Side chain swaps in a minibinder for amicyanin

The target was amicyanin, from Alphaproteobacteria.

Target sequence: MKDFARRAGFLITFAVAGAVSASAGERVRISINDLDFAPSSVTVHLGDIVEWTNKDIVEHTATARNGAFDVTTPKGKPATARMTVVGRTEYFCRLHPNMVGVIDVVK

Starting minibinder: MSKKEFVKKAREAAKKSKIKNPKIKKVLDDAVKAVKNAKDEKKFNKALDKIEKEFPSPKVKSMVQSLKKQGPKQNYKMFLDYFKLLYKKYGQ

Predicted starting complex, target first:
């Protein structure tokens, strides 16, 4: 008489590891050196994070002409912005207005 | 930033730069003096022209154009930043 069933082993623990894809976009790096954004033009996807690393001894900004971002890069410190607007985004430094760059944001 | 603060900090940057070439040092120091003494926009623009002539590059041309557009009586932070970068480039 085999009434000793190992039925307790069928308690299925659903660990629903929902892999929540944190849809943090890719990180795209731009250097600031000698009053230049390098590269001066990049293509990114909607939701990507752009990081400016300031290698100059003076403060800069990355300021979108369309208002999509305006970040300050203190001397020797990075700054980031998430790309939220599809299209060609021209930006500049407010402190040094001839410093210009372009970010093309695609889906 | 005041003009007085600009002159003080630009001269500090000049001292730290240890520029060995006396012609380069004189051109840069004369330009700081032109901002300090800027009662005459024509003399100010001439001093900037000397910078562009001594340092002929697209970068310096862009700096000089920006400074001429702004004029000699405002935005001394931008002047200071440009002079700090020039002193660093030719000093060290």
């Amino acid at each position: 008489m085999k009434d000793f069933a190992r039925r307790a082993g069928f308690l299925i623990t659903f660990a629903v590891a929902g892999a929540v894809s944190a849809s943090a976009g890719e990180r795209v790096r731009i250097s600031i050196n000698d009053l230049d954004f390098a590269p001066s033009s990049v293509t990114v996807h909607l939701g990507d994070i752009v990081e400016w690393t300031n290698k100059d001894i003076v403060e800069h900004t990355a300021t979108a002409r369309n208002g999509a971002f305006d970040v300050t890069t203190p001397k020797g410190k990075p700054a980031t912005a998430r790309m939220t607007v599809v299209g060609r985004t021209e930006y500049f430094c407010r402190l040094h207005p001839n410093m210009v760059g372009v970010i093309d944001v695609v889906k | 930033m005041s003009k007085k603060e600009f002159v003080k900090k630009a001269r500090e940057a000049a001292k730290k730069s240890k520029i060995k070439n006396p012609k380069i040092k004189k051109v840069l120091d004369d330009a700081v003096k032109a901002v300090k003494n800027a009662k005459d926009e024509k003399k100010f623009n001439k001093a900037l022209d000397k910078i562009e002539k001594e340092f002929p590059s697209p970068k310096v041309k862009s700096m000089v154009q920006s400074l001429k557009k702004q004029g000699p009586k405002q935005n001394y932070k931008m002047f200071l930043d440009y002079f700090k970068l020039l002193y660093k480039k030719y000093g060290q």

Every structure and outcome here was computed, and nothing was measured at the bench.

The first mutant combined K84A and L85N, and predicted binding was greatly diminished. In the binder's fifth helix, L85 had rested against the target's L35, D56 and V58, and K84 against V58. Asparagine kept L35 and added a hydrogen bond to the target's D34, but gave up D56 and V58, while alanine only grazed I57 and V58. The new bond probably could not repay the lost nonpolar contact, though either swap may have been responsible.

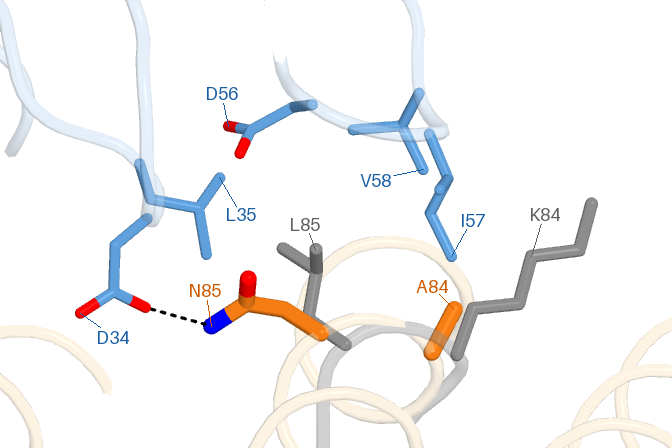
L85N and K84A near target D34, L35, D56, I57 and V58, with old side chains gray, new ones orange and target residues blue. Only one of the repeated predictions is pictured each time, with dashes for its possible hydrogen bonds; some don't hold up in repeat predictions, and the text doesn't count them.

Judged against the best design so far, still the starting one, K59R conferred weaker predicted binding. The binder's K59, in the fourth helix, had formed salt bridges with the target's D34 and D36. Arginine kept the D36 bridge, lay against D34, L35 and D36, and traded the D34 bridge for a backbone hydrogen bond. The charge was the same, so its broad, flat tip may have suited this acidic spot less well than lysine's compact one.

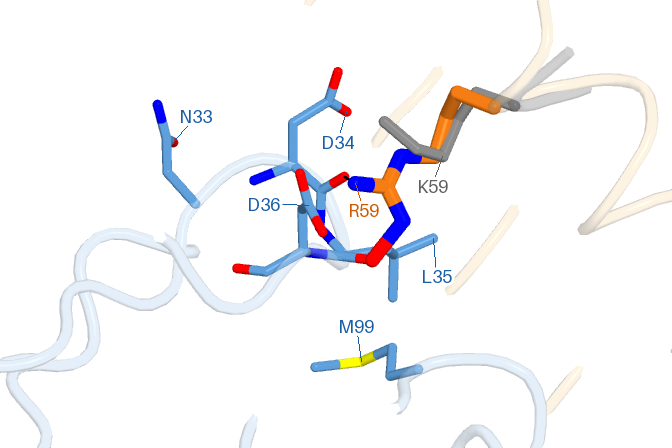
K59R near target N33, D34, L35, D36 and M99.

With S66H and Y82R, the modelled grip on the target was far looser than before. The binder's Y82, in the fifth helix, had leaned on the target's L35 and H96, while S66 in the fourth only brushed N98. The mutant could not be placed reliably, so its contacts were unknown. Putting a charge where an aromatic ring had covered a leucine was a plausible cost, as was the added bulk of histidine.

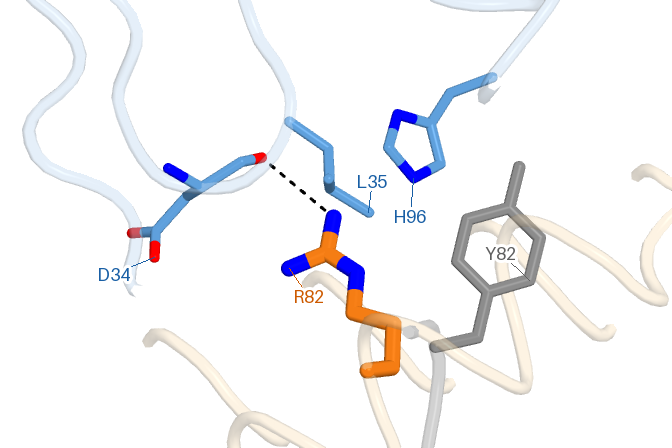
Y82R near target D34, L35 and H96.

Relative to the best design so far, K36E with L85I did not appreciably alter the predicted association, and neither swap was kept. The binder's position 36, in the second helix, had no lasting contact with the target before or after. Isoleucine at 85 held on to the target's L35 but no longer reached D56 or V58. A greasy side chain against L35 may have been enough here, although the other swap could have masked a cost.

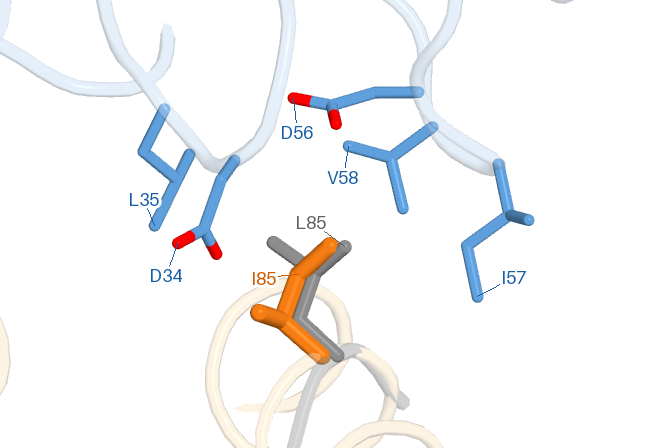
L85I near target D34, L35, D56, I57 and V58.

For D81S with K84R, the computed outcome was essentially no change, and the starting design stayed. The binder's D81, in the fifth helix, had touched the target's V58 and H96 and hydrogen-bonded to H96. Serine kept only the bond. Arginine at 84 stayed against V58 and added a hydrogen bond to the backbone of I57. Nearby, the binder's K77 gained a salt bridge to the target's E59 and contact with L95, and the binder's M78 met P97. Gains and losses may have cancelled, and the H96 bond evidently did not need a charged partner.

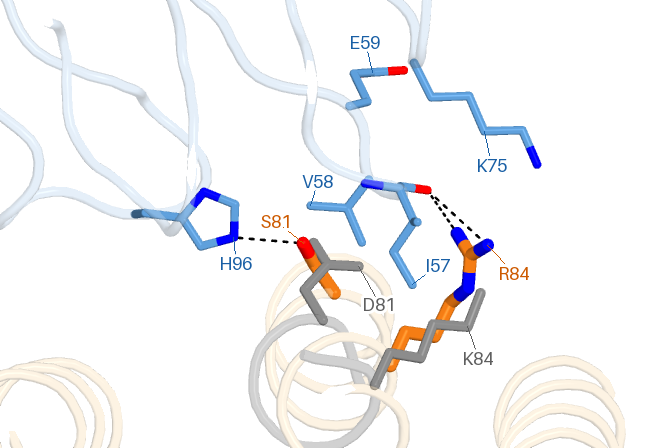
D81S and K84R near target I57, V58, E59, K75 and H96.

After D81M and L85Y, binding in the model moved sharply downward, and no dependable complex emerged. Methionine lacked the oxygen that aspartate and serine had offered the target's H96. Tyrosine put a large ring where leucine had fitted among the target's L35, D56 and V58. A missing bond, crowding or both could have been to blame.

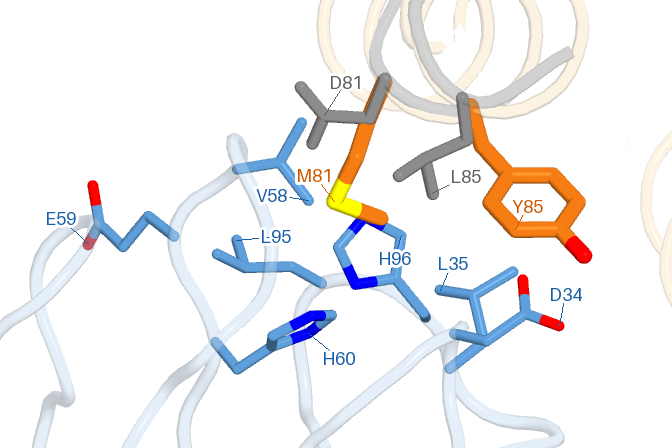
D81M and L85Y laid onto the earlier design's pose, near target D34, L35, V58, E59, H60, L95 and H96.

Next came K59D with K84L, which severely diminished predicted binding and left the binder's position uncertain. Aspartate brought a negative charge to where lysine had paired with the target's D34 and D36, making repulsion a natural suspect. Leucine at 84 replaced the lysine lying along the target's V58, and its share of the loss could not be separated out.

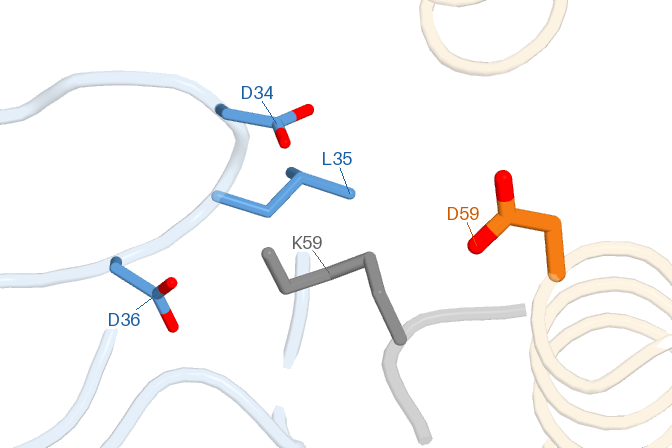
K59D laid onto the earlier design's pose, near target D34, L35 and D36.

Against the best design so far, K43E conferred improved predicted binding, and it was carried forward. Neither lysine nor glutamate at this spot in the binder's third helix made steady contact with the target. At the interface, the binder's K59 lost its salt bridge to D34 but kept the one to D36, now lying against D34 and L35 with a hydrogen bond to the D34 backbone. The contacts did not explain the gain. One possibility is that glutamate eased repulsion within a lysine-rich stretch of the binder.

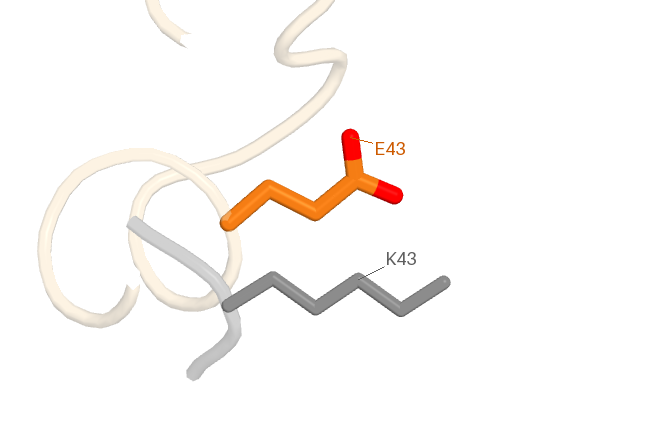
K43E, with no target residue close enough to be drawn.

The E43K and K59D mutant's predicted grip was much looser than that of the K43E design, and it found no trustworthy placement. Since E43K simply restored the original lysine, this was the starting binder with K59D alone. The starting binder had formed a defined complex, so reversing the charge opposite the target's D34 and D36 appeared sufficient to disrupt it.

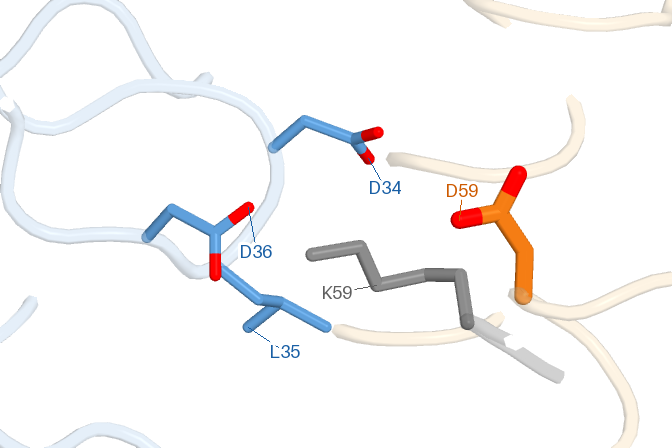
K59D laid onto the earlier design's pose, beside target D34, L35 and D36.

Pairing K59R with L85I greatly weakened the modelled association relative to the best design so far. Arginine retained the salt bridge to the target's D36 and the hydrogen bond to the D34 backbone, but left L35. Isoleucine stayed on L35 and lost V58. Both swaps thinned the cover over the target's nonpolar side chains, which might explain a steeper fall than K59R alone had caused, though the parent design also differed.

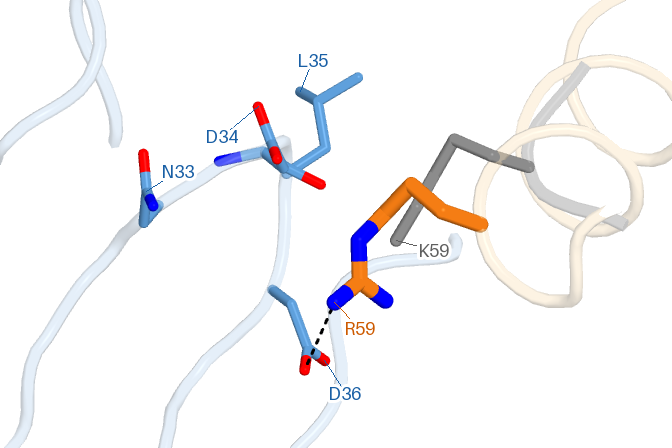
K59R beside target N33, D34, L35 and D36.

The predicted outcome of V35I was little or no change, and it was not kept. This swap added one carbon to a branched side chain in the binder's second helix, and neither version made sustained contact with the target.

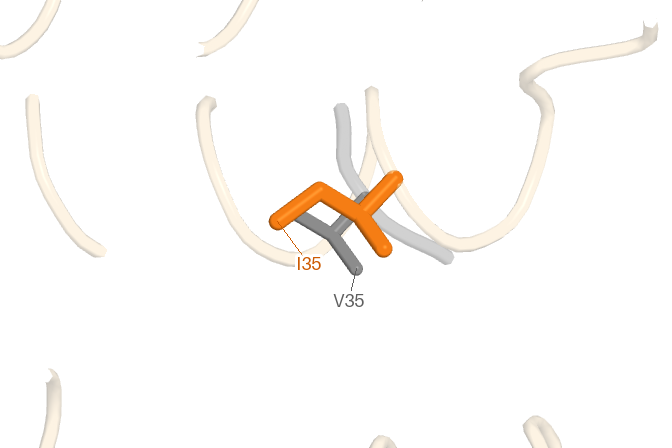
V35I, with no target residue near enough to be drawn.

With K59N, computed binding moved far downward from the best design so far. Asparagine still hydrogen-bonded to the backbone of the target's D34, but lost the D36 salt bridge and lysine's close fit against D34 and L35. The target's H96 also exchanged contact with the binder's Y82 for contact with M78. The backbone bond was apparently not enough without lysine's charge and reach.

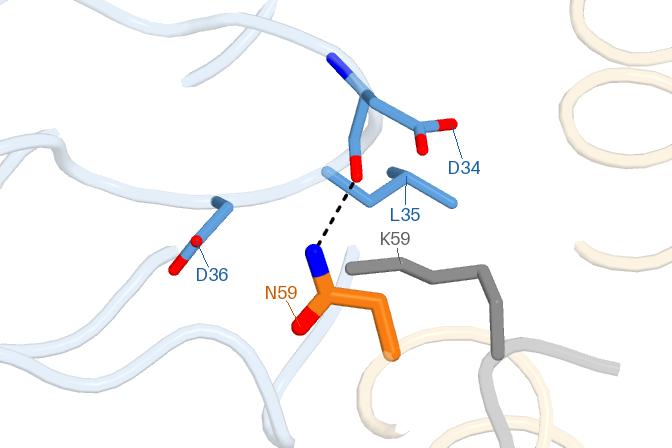
K59N near target D34, L35 and D36.

Another mutant carried K59P and D81N. Predicted binding was heavily diminished, with no credible bound arrangement to inspect. Proline removed the charge facing the target's D36 and could have distorted the binder's fourth helix. Asparagine at 81 could in principle still hydrogen-bond to the target's H96, but its own effect remained unknown.

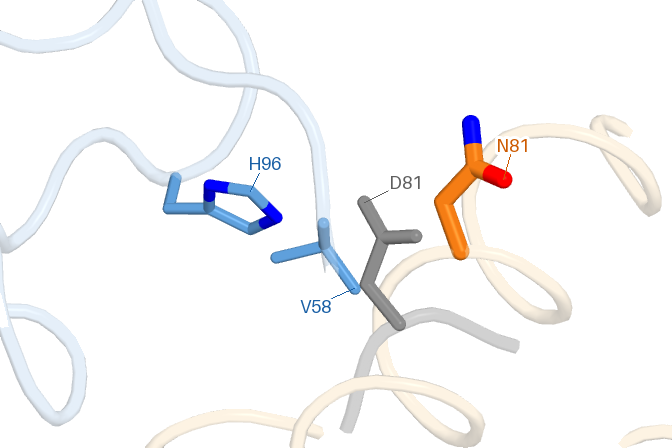
D81N laid onto the earlier design's pose, near target V58 and H96.

Compared with the best design so far, M63F with L85R conferred far poorer predicted binding, and the model could not settle on a complex. The binder's M63, in the fourth helix, had touched the target's L35, while L85 had touched both L35 and V58. A rigid ring in place of flexible methionine may have crowded the site, and arginine may have brought a charge onto a greasy surface.

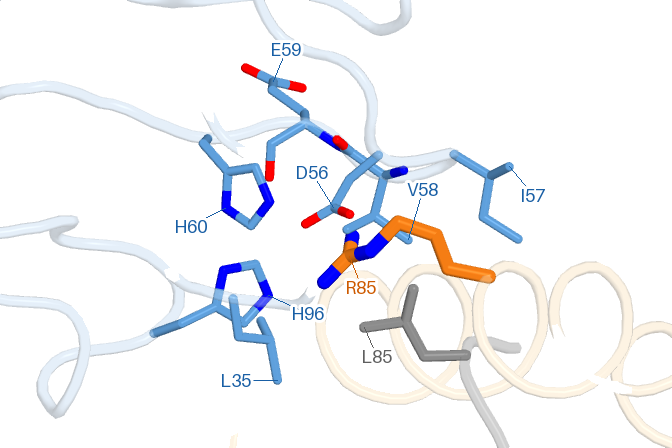
L85R laid onto the earlier design's pose, near target L35, D56, I57, V58, E59, H60 and H96.

The F55L and F79L mutant's computed grip was tighter than before, and both swaps joined K43E in the best design so far. Position 55 lay in a binder loop and 79 in the fifth helix, and neither held contact with the target as phenylalanine or leucine. Smaller nonpolar side chains might have let the helices settle differently, but the contacts offered no explanation, and neither swap was tried alone.

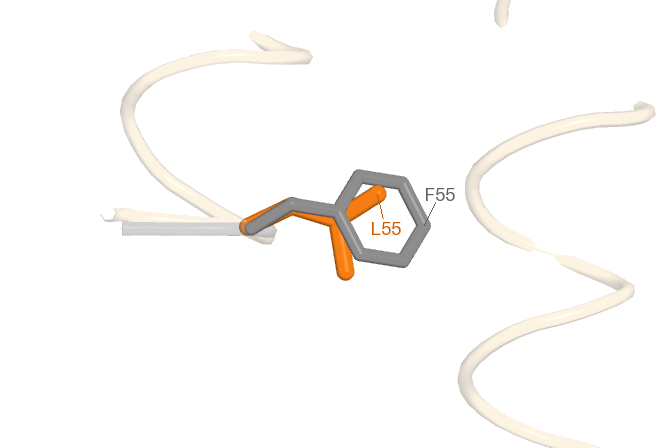
F55L, with no target residue close enough to be drawn.

Relative to that new design, M78H greatly weakened the predicted association. The binder's M78, in the fifth helix, had rested on the target's P97. Histidine instead lay against L95 and hydrogen-bonded to its backbone, while the binder's Y82 gained a hydrogen bond to N98. Meanwhile the binder's K59 came off L35, and S62 lost its backbone hydrogen bond to N98. The new bonds seemed to come at the price of a poorer fit along the fourth helix.

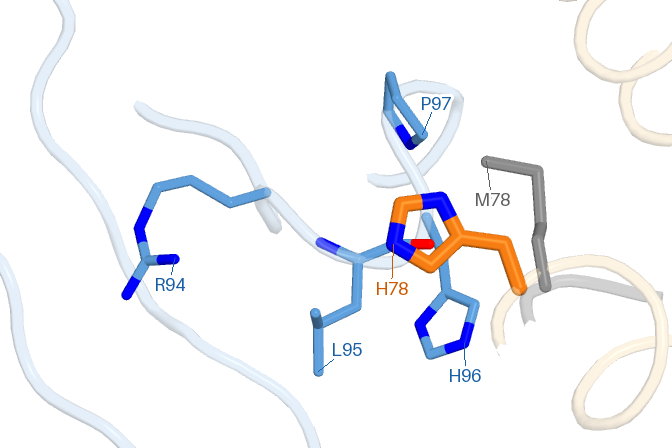
M78H near target R94, L95, H96 and P97.

For M78L with K84R, the modelled outcome was a loss. Leucine touched the target's H96 rather than P97, and arginine only skimmed I57 and V58, where lysine had lain firmly against V58. The binder's K59 again left L35, and Y82 parted from H96. Both replacements for M78 thus lost P97, suggesting that methionine's long, flexible chain suited that spot, though K84R may have contributed here.

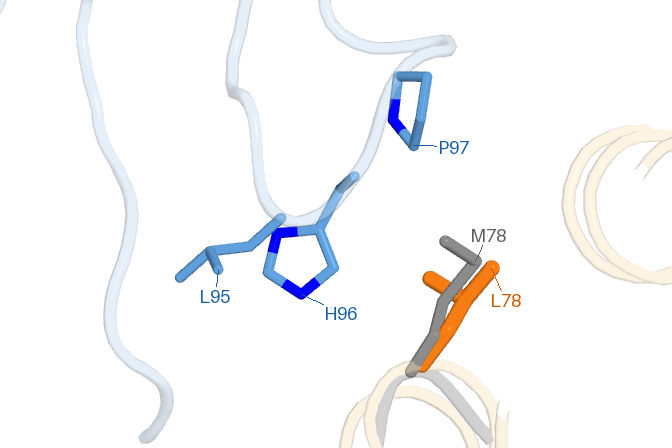
M78L near target L95, H96 and P97.

The best design overall carried K43E, F55L and F79L. It was predicted to bind far better than the starting design, with a confidently modelled interface, although none of these swaps made steady contact with the target.

Final minibinder: MSKKEFVKKAREAAKKSKIKNPKIKKVLDDAVKAVKNAKDEKEFNKALDKIEKELPSPKVKSMVQSLKKQGPKQNYKMLLDYFKLLYKKYGQ

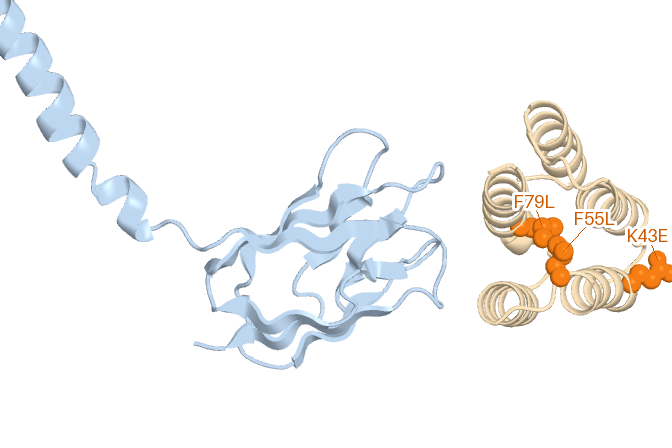
The whole final complex, with the target pale blue, the binder pale orange and the side chains that differ from the start as orange spheres.

For this largely loop-built site on amicyanin, the predictions favored a lysine at binder position 59, pairing with the target's D36 and reaching the D34 backbone. They favored nonpolar cover for the target's L35, supplied by the binder's M63, Y82 and L85, and methionine at 78 against the target's P97. Position 81 suited a small hydrogen-bonding partner for the target's H96, either aspartate or possibly serine. The binder's S62 hydrogen-bonded to the target's N98, and its K84 and K88 lay along V58 and I57, though S62 and K88 were never varied.

The predictions disfavored every replacement tried for K59, even arginine, and mutants with polar or bulky residues at 85 or arginine at 82 fared poorly, always alongside a second swap. New hydrogen bonds did not make up for lost nonpolar contact. What the predictions favored was keeping the contact residues and adjusting the binder behind them.